# Fitting a minibinder to a staphylococcal GrpB protein

An aspartate stands out on this GrpB family protein from Staphylococcus: a negative charge right beside a greasy patch of isoleucine, leucine, alanine and phenylalanine. Our 64-residue minibinder lies across that site.

Target sequence: MTIKIESYNPNWCTQYQIEQSLLQSILGSALLEIHHIGSTSIPQLKAKPIIDILCVVSDIRLIDAFNQDMLNIGYNPLGEYGLSGRRFFVKTANSQNEHTHHLHIFDVHNQNQIIRHLAFRDYLREHPKDAKRYEELKERLACIHSQDRHAYTNGKSAFIKEIEQQAQRYFNLTY

Starting binder: MRKEDRTMLKYAAERLGRPVDEIARAVMSSDRSFERLIASIAPNADPETLRVLRYVHHRYHREQ

The two are predicted to dock like this:
């Protein structure tokens, strides 16, 4: 599968809003908040066309009971997928198994993870030079690792950690 | 106040045992007043609760 970074598509906001309504209907009263996150939530930023969504729920232990309902709307449950306390789901296009949405679900009491994701988004929204640096890195990595998703993802890791640290300082989140 | 901030305010209020409106007023106050009010109403707040309060305070004033 070839990694392709696309120009910002204003329709990504609409795609998120459609999915927001669907997820609200499935999760009901368990869902406290839902947010568009990741690169497609940052205006003017080139990104893979995968809609990242963060859900805040009242009790993460309730979410596994929704796995069949999530499958019925195209979301494959992947459990914690390497991040303790998360529930991770991937929605794919039926014809080619292309990822279209990534869903990150956290318990409301896991505020550190919630803030980490939101502050990363909010920081880049407010710092266009850093958003441009991220875009240029992603373009270079997609060129170098066009057939290797794992290498592409690993290549972003140091920059993502740098931005997370800058966001912590900017939002006064450290002691 | 954004909708996403209300969940964070409710979380902080629950952990502090304080009314949500009191927490909201502290968050909406100036930087100097915010630090004084938080020291008064949350002198022993755990680090996660303080991060929540500071994040929401900064976001509120960034939007002003």
């Amino acid at each position: 599968m070839t990694i392709k970074i696309e120009s910002y598509n204003p329709n990504w906001c609409t795609q998120y809003q459609i999915e927001q309504s669907l997820l609200q209907s499935i999760l009901g009263s368990a869902l406290l908040e839902i947010h568009h996150i990741g690169s497609t939530s940052i205006p003017q930023l080139k990104a893979k066309p995968i809609i990242d969504i963060l859900c805040v729920v009242s009790d993460i232990r309730l979410i596994d009971a929704f796995n069949q309902d999530m499958l019925n709307i195209g979301y494959n449950p992947l459990g914690e997928y390497g991040l303790s306390g998360r529930r991770f789901f991937v929605k794919t296009a039926n014809s080619q198994n292309e990822h279209t949405h990534h869903l990150h679900i956290f318990d409301v009491h896991n505020q550190n993870q919630i803030i980490r994701h939101l502050a990363f988004r909010d920081y880049l929204r407010e710092h266009p030079k850093d958003a441009k640096r991220y875009e240029e890195l992603k373009e270079r990595l997609a060129c170098i690792h066009s057939q290797d998703r794992h290498a592409y993802t690993n290549g972003k890791s140091a920059f993502i950690k740098e931005i997370e640290q800058q966001a912590q300082r900017y939002f006064n989140l450290t002691y | 106040m954004r909708k996403e901030d209300r969940t964070m305010l409710k979380y902080a209020a629950e952990r502090l045992g304080r009314p949500v409106d009191e927490i909201a007023r502290a968050v909406m106050s100036s930087d100097r007043s915010f630090e004084r009010l938080i020291a008064s109403i949350a002198p022993n707040a755990d680090p996660e609760t303080l991060r929540v309060l500071r994040y929401v305070h900064h976001r509120y004033h960034r939007e002003q």

The aspartate is target Asp122. The binder's fourth helix runs past it and the patch, also touching the target's Gln111 and Asn112 and the tail that ends in Tyr175. The binder's first helix meets a target strand at Glu33 and a loop at His109.

All structures and binding effects here are computed rather than measured, so they may be mistaken. Each mutant is compared with the baseline, the best design up to that point.

## 1. What does glutamate 48 to aspartate do?

Prediction: The score is about level, and the baseline stays. Binder Glu48, on the fourth helix, hydrogen-bonds to the backbone of target Gln111 and Asn112. The shorter aspartate only rests against Gln111, and binder Arg51 loses its bond to Asn112. These bonds appear dispensable here.

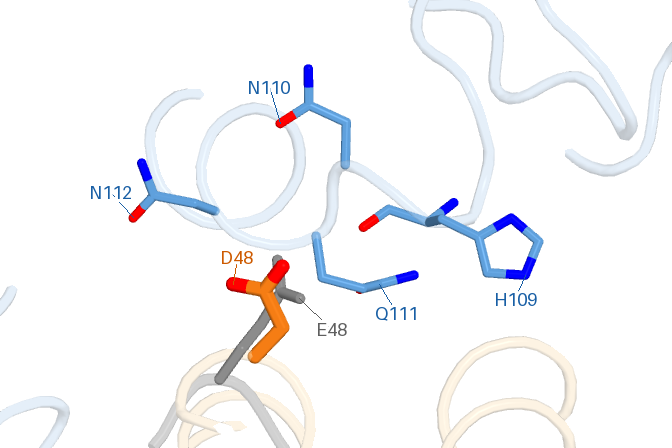
Glutamate 48 (gray) to aspartate (orange), with target residues including Gln111 and Asn112 in blue. These views use one predicted model apiece and draw its polar contacts as dashes; some don't hold up in repeat predictions, and the text doesn't count them.

## 2. What about threonine 7 to lysine, proline 47 to valine and arginine 54 to phenylalanine?

Prediction: This mutant comes out behind. In the baseline, binder Thr7 hydrogen-bonds to target Glu33, while binder Pro47 and Arg54 lie against the target's tail. The mutant has no reliable placement, so its contacts cannot show which swap hurts.

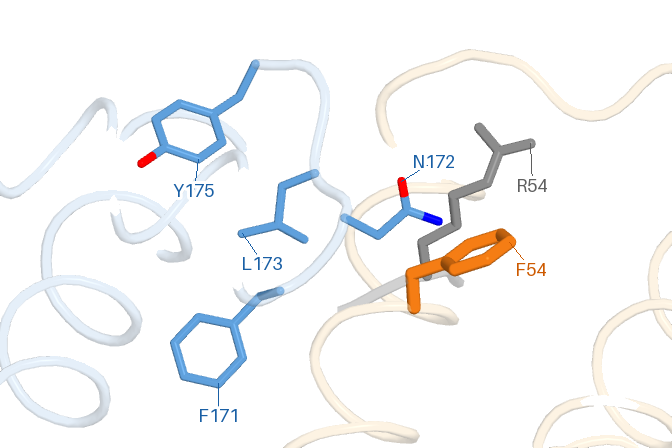
Arginine 54 to phenylalanine, beside target Asn172 and Tyr175.

## 3. How does glutamate 48 to histidine fare?

Prediction: The modelled interaction gets weaker. The binder's position becomes uncertain, too. Since aspartate is tolerated, lost hydrogen bonds seem an incomplete explanation; a bulky ring may fit poorly against target Gln111 and Asn112.

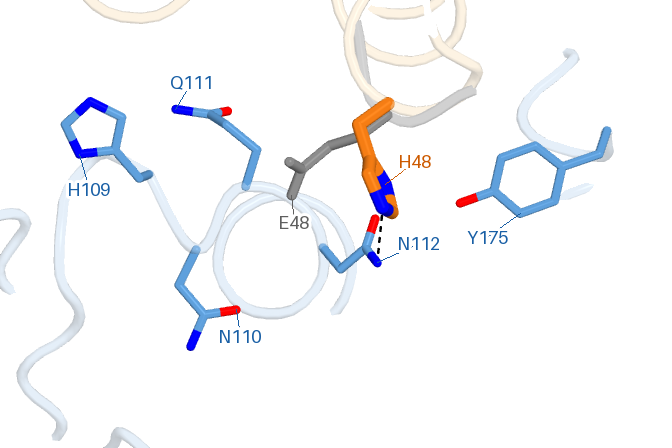
Glutamate 48 to histidine, near target Gln111, Asn112 and Tyr175.

## 4. What follows from tyrosine 11 to tryptophan, aspartate 31 to serine and arginine 62 to lysine?

Prediction: The mutant is superior by the score and becomes the baseline. On the first helix, Trp11 keeps tyrosine's contacts with target His109 and Gln111, reaches Val108 and hydrogen-bonds to His109. Binder Lys62 retains the salt bridge to target Glu126 but lacks arginine's bond to Tyr170. Binder position 31 has no lasting contact either way. The larger ring is a plausible contributor, though no swap is tested alone.

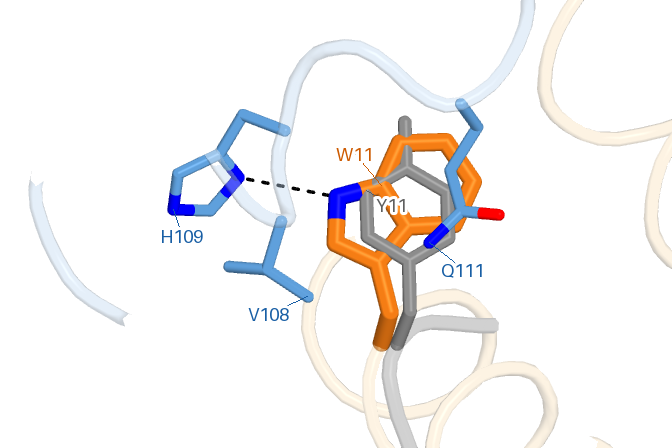
Tyrosine 11 to tryptophan, with target Val108, His109 and Gln111.

## 5. What happens with glutamate 48 to histidine, arginine 51 to serine and lysine 62 to isoleucine?

Prediction: These swaps are expected to diminish binding. Binder His48 and Ser51 bond to the backbone of target Thr174, but position 48 leaves target Gln111 and position 51 loses its bond to Asn112. Uncharged Ile62 touches target Glu126 without a salt bridge. The new bonds apparently do not cover the losses.

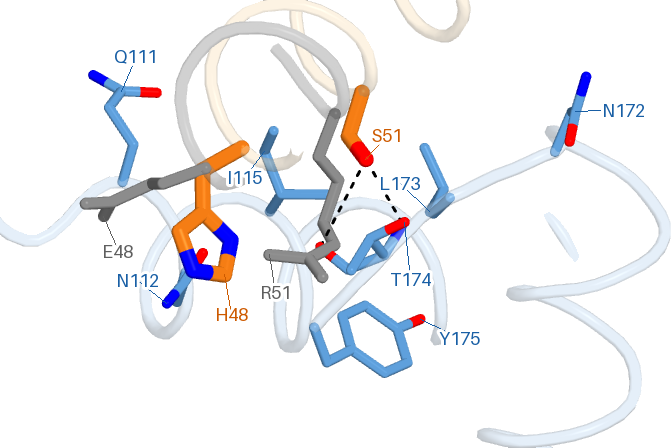
Glutamate 48 to histidine and arginine 51 to serine, near target Asn112 and Thr174.

## 6. What is the effect of glutamate 35 to aspartate?

Prediction: The modelled interaction is essentially unchanged, so the swap is left behind. Binder Glu35, on the third helix, only grazes target Asn172, and aspartate makes no consistent contact. There seems little to lose here.

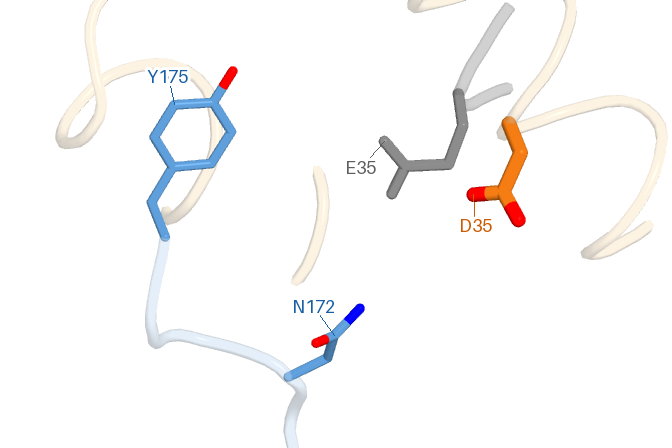
Glutamate 35 to aspartate, with target Asn172 and Tyr175.

## 7. How do tryptophan 11 to glutamine, glutamate 48 to arginine and arginine 51 to lysine fare?

Prediction: The mutant is inferior by the score. It cannot be placed with confidence, so any explanation is tentative. It removes the ring that covers target Val108 and His109 and puts a long, positive side chain where glutamate accepted backbone hydrogen bonds.

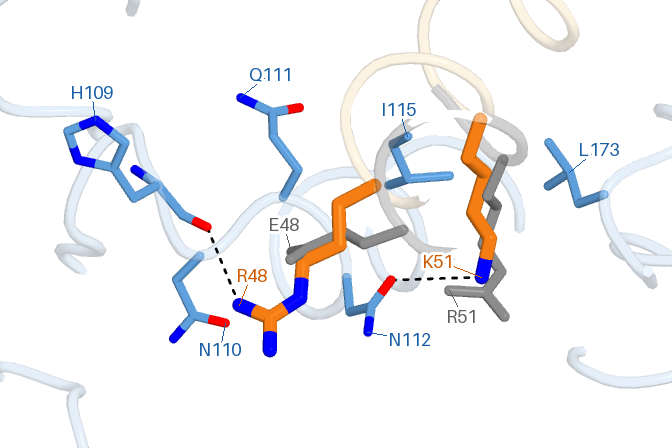
Arginine 51 to lysine and glutamate 48 to arginine, near target Gln111 and Asn112.

## 8. How do arginine 15 to glutamine, glutamate 48 to glutamine and arginine 51 to lysine fare?

Prediction: The modelled interaction gets much stronger, and all three swaps enter the baseline. Binder Gln48 keeps the backbone bonds to target Gln111 and Asn112, adding bonds to the His109 backbone and the Asn112 side chain. A neutral amide can both donate and accept hydrogen bonds, which may suit this junction of loop and helix.

Binder Lys51 still bonds to target Asn112, giving up a backbone bond to Leu173 and gaining contact with Ile115. Binder Gln15 just brushes target His109. The credit belongs to the set.

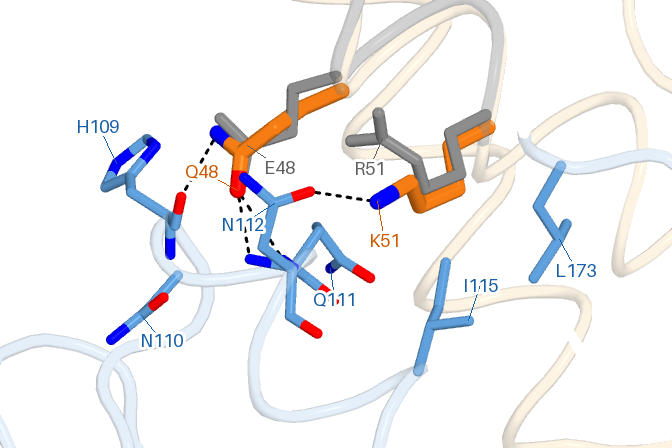
Glutamate 48 to glutamine and arginine 51 to lysine, with target His109, Asn112 and Ile115.

## 9. What about glutamate 4 to aspartate, threonine 7 to isoleucine and tyrosine 55 to tryptophan?

Prediction: It is roughly a tie, and the baseline holds. Binder Asp4, like glutamate, sits near the similarly charged target Glu33. Binder Ile7 trades a hydrogen bond to Glu33 for contact with target Leu32. Binder Trp55 still covers the greasy patch, without tyrosine's bond to target Asp122.

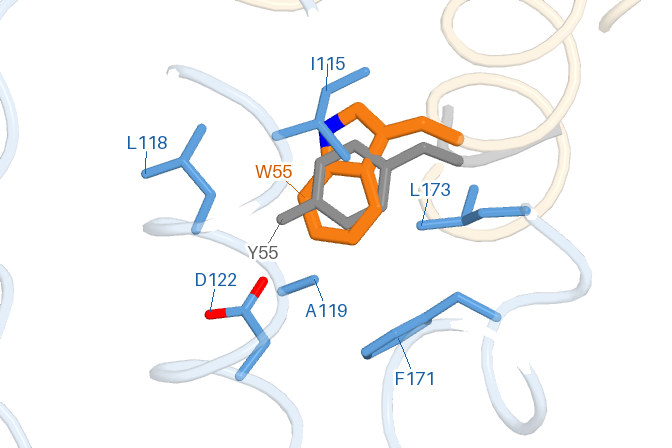
Tyrosine 55 to tryptophan, among target Ile115, Leu118, Asp122 and Phe171.

## 10. What comes of lysine 51 to methionine, valine 52 to isoleucine and tyrosine 55 to valine?

Prediction: This mutant comes out far behind. No dependable complex emerges. Methionine cannot replace lysine's bond to target Asn112, isoleucine adds bulk beside target Gln111 and Ile115, and valine is probably too small to span the patch. Any of these could contribute.

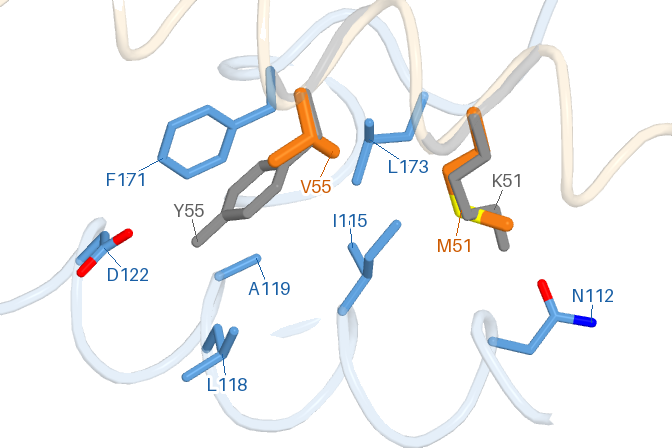
Tyrosine 55 to valine and lysine 51 to methionine, overlaid on the baseline pose near target Asn112 and Phe171.

## 11. What do glutamate 4 to aspartate, tyrosine 55 to lysine and arginine 59 to glutamine do?

Prediction: Modelled binding diminishes sharply. The binder again lacks a trustworthy position. Lysine would bring charge to the greasy patch, while glutamine cannot maintain binder Arg59's salt bridge to target Asp122. Both are likelier causes than binder Asp4, which mutant 9 tolerates.

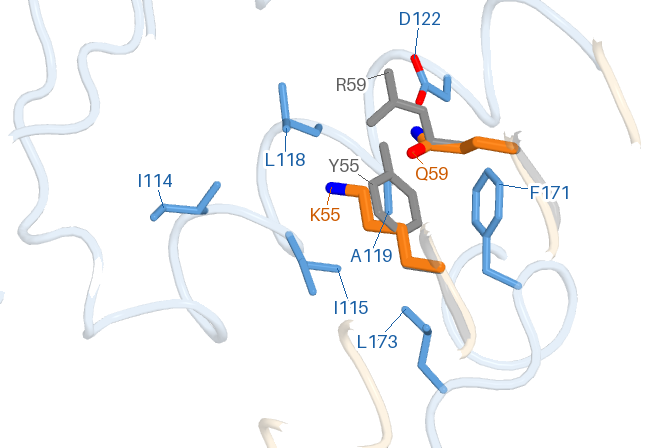
Tyrosine 55 to lysine and arginine 59 to glutamine, overlaid on the baseline pose near target Leu118 and Asp122.

## 12. What does arginine 54 to glutamine do?

Prediction: The swap is predicted to boost binding and joins the baseline. Binder Arg54 simply leans on target Asn172 and Tyr175, whereas glutamine keeps those contacts and hydrogen-bonds to both. The shorter amide probably matches the tail's polar groups better, even though binder Lys51 slips off target Ile115.

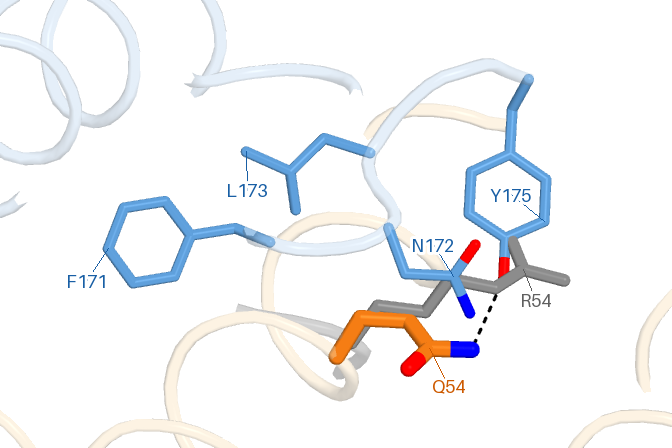
Arginine 54 to glutamine, beside target Asn172 and Tyr175.

## 13. How does glutamate 4 to aspartate fare alone?

Prediction: The score hardly moves, and glutamate stays. Either acid lies against target Glu33 and His35, with aspartate close to Glu33's negative charge. Elsewhere, target Ile115 gains contact with binder Met8 and loses it with binder Tyr55. The acid's length seems unimportant.

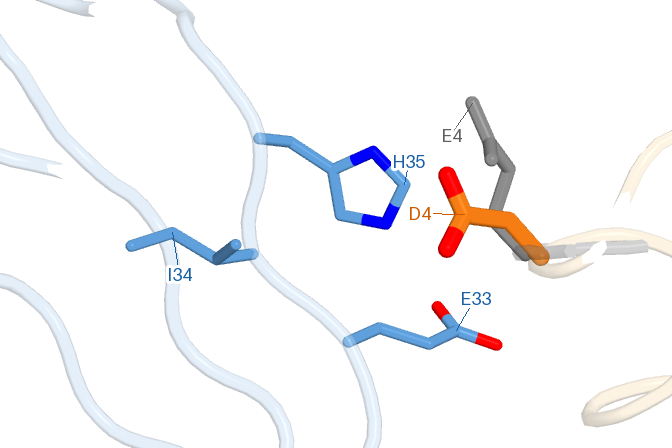
Glutamate 4 to aspartate, next to target Glu33 and His35.

## 14. How does tyrosine 55 to tryptophan fare alone?

Prediction: The mutant finishes about even, so tyrosine remains. Both rings cover target Ile115, Leu118, Ala119 and Phe171. Tryptophan also reaches Leu173 but touches Asp122 without a hydrogen bond. This suggests that a broad aromatic surface can serve here even without that bond.

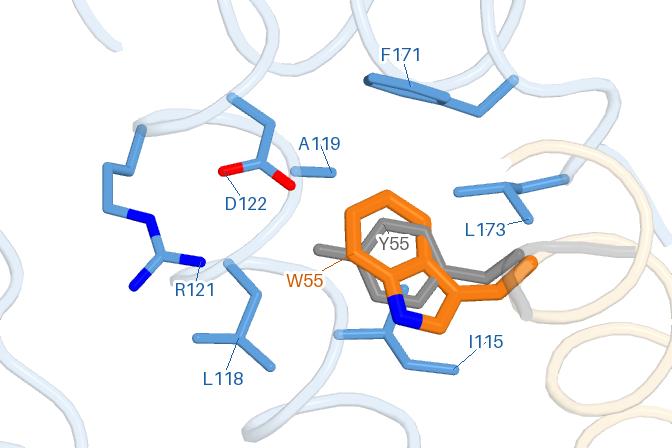
Tyrosine 55 to tryptophan, with target Leu118, Asp122, Phe171 and Leu173.

## 15. What about glutamate 4 to aspartate, threonine 7 to isoleucine and leucine 50 to proline?

Prediction: Modelled binding is much the same, and nothing is carried forward. Binder Asp4 keeps only target His35, Ile7 picks up target Leu32, and Pro50 touches target Tyr175 as leucine does. Proline often disrupts helices, but may be tolerated this early in the fourth one.

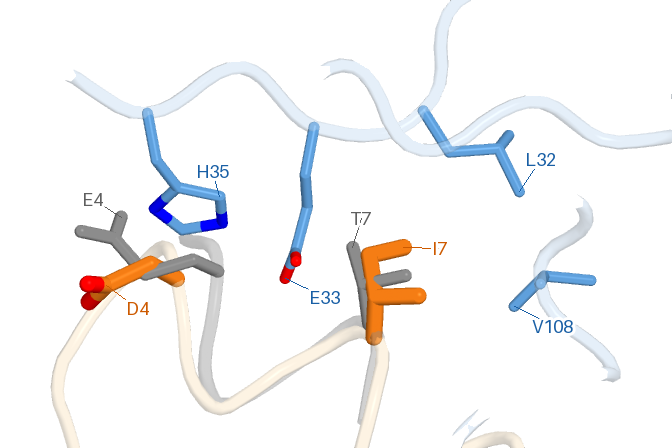
Glutamate 4 to aspartate and threonine 7 to isoleucine, along target Leu32, Glu33 and His35.

## 16. What happens with threonine 7 to isoleucine, glutamine 54 to arginine and tyrosine 55 to tryptophan?

Prediction: The modelled interaction weakens. Binder Arg54 touches target Asn172 but loses glutamine's hydrogen bonds and its contact with Tyr175. Binder Ile7 still meets target Glu33, and Trp55 covers the patch. Since those two swaps are tolerated in earlier mutants, arginine is the likely cause.

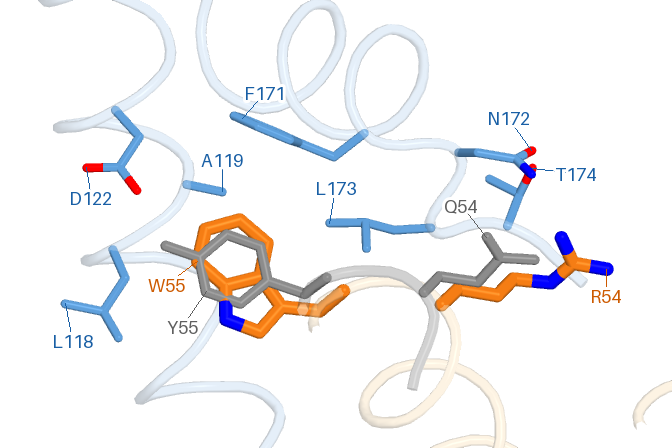
Tyrosine 55 to tryptophan and glutamine 54 to arginine, near target Asp122, Phe171 and Asn172.

## 17. What happens with glutamate 4 to aspartate, threonine 7 to isoleucine and glutamine 54 to arginine?

Prediction: This mutant is inferior by the score. Binder positions 4 and 7 keep their partners on the target strand, while Arg54 again forfeits the bonds to target Asn172 and Tyr175. That strengthens the inference that those bonds matter.

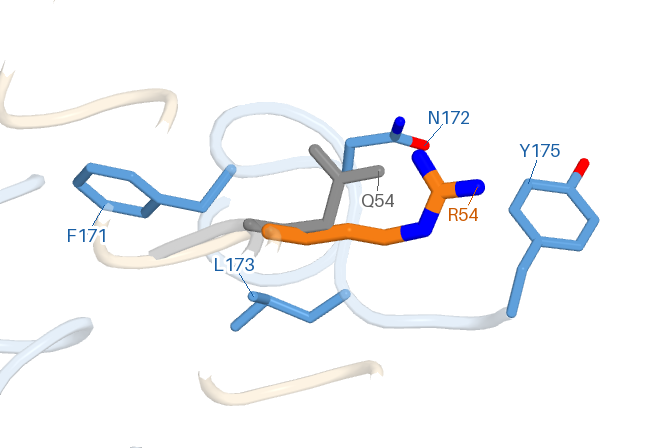
Glutamine 54 to arginine, beside target Asn172 and Tyr175.

## 18. What does tyrosine 55 to arginine do?

Prediction: The modelled interaction gets far weaker. No convincing bound arrangement remains. Arginine might seem a natural partner for target Asp122, but tyrosine's other neighbours are all nonpolar. A flexible, charged chain probably cannot cover them as either aromatic ring does.

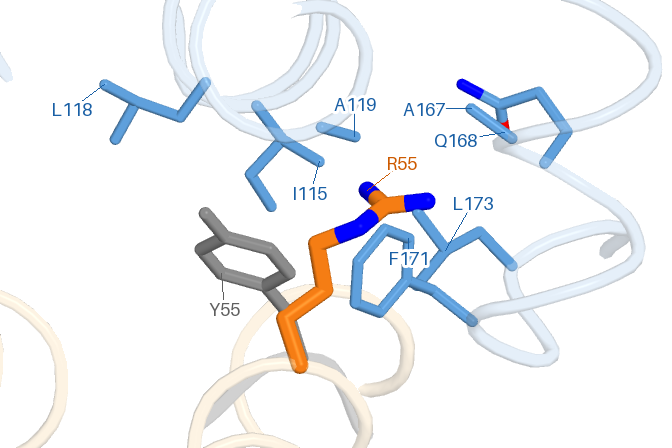
Tyrosine 55 to arginine, overlaid on the baseline pose among target Ile115, Leu118 and Phe171.

## What does this target want from a binder?

The best design is mutant 12, which includes the swaps of mutants 4 and 8. It comes out far ahead of the start in the prediction, with a confidently modelled interface.

Final binder: MRKEDRTMLKWAAEQLGRPVDEIARAVMSSSRSFERLIASIAPNADPQTLKVLQYVHHRYHKEQ

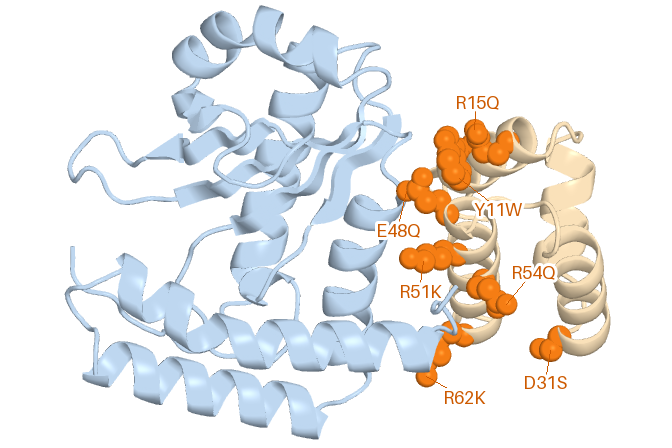
The final complex, with the target pale blue, the binder pale orange and side chains that differ from the start as orange spheres.

The binder's fourth helix carries most of the interface. The predictions favor tyrosine or tryptophan at position 55, over the greasy patch, and glutamine at 54, bonding to the target's tail. Single swaps support both choices. They also favor binder Gln48 and Lys51 around target Asn112, and binder Trp11 against target His109, although those gains come only in combinations. Binder Arg59 and Lys62 offer positive charge to target Asp122 and Glu126, but neither is tested alone.

Binder positions 4, 7, 35 and 50 tolerate some change. The predictions argue against histidine at 48, a return to arginine at 54 and, above all, giving up the ring at 55 for a charged side chain or, less certainly, a small one.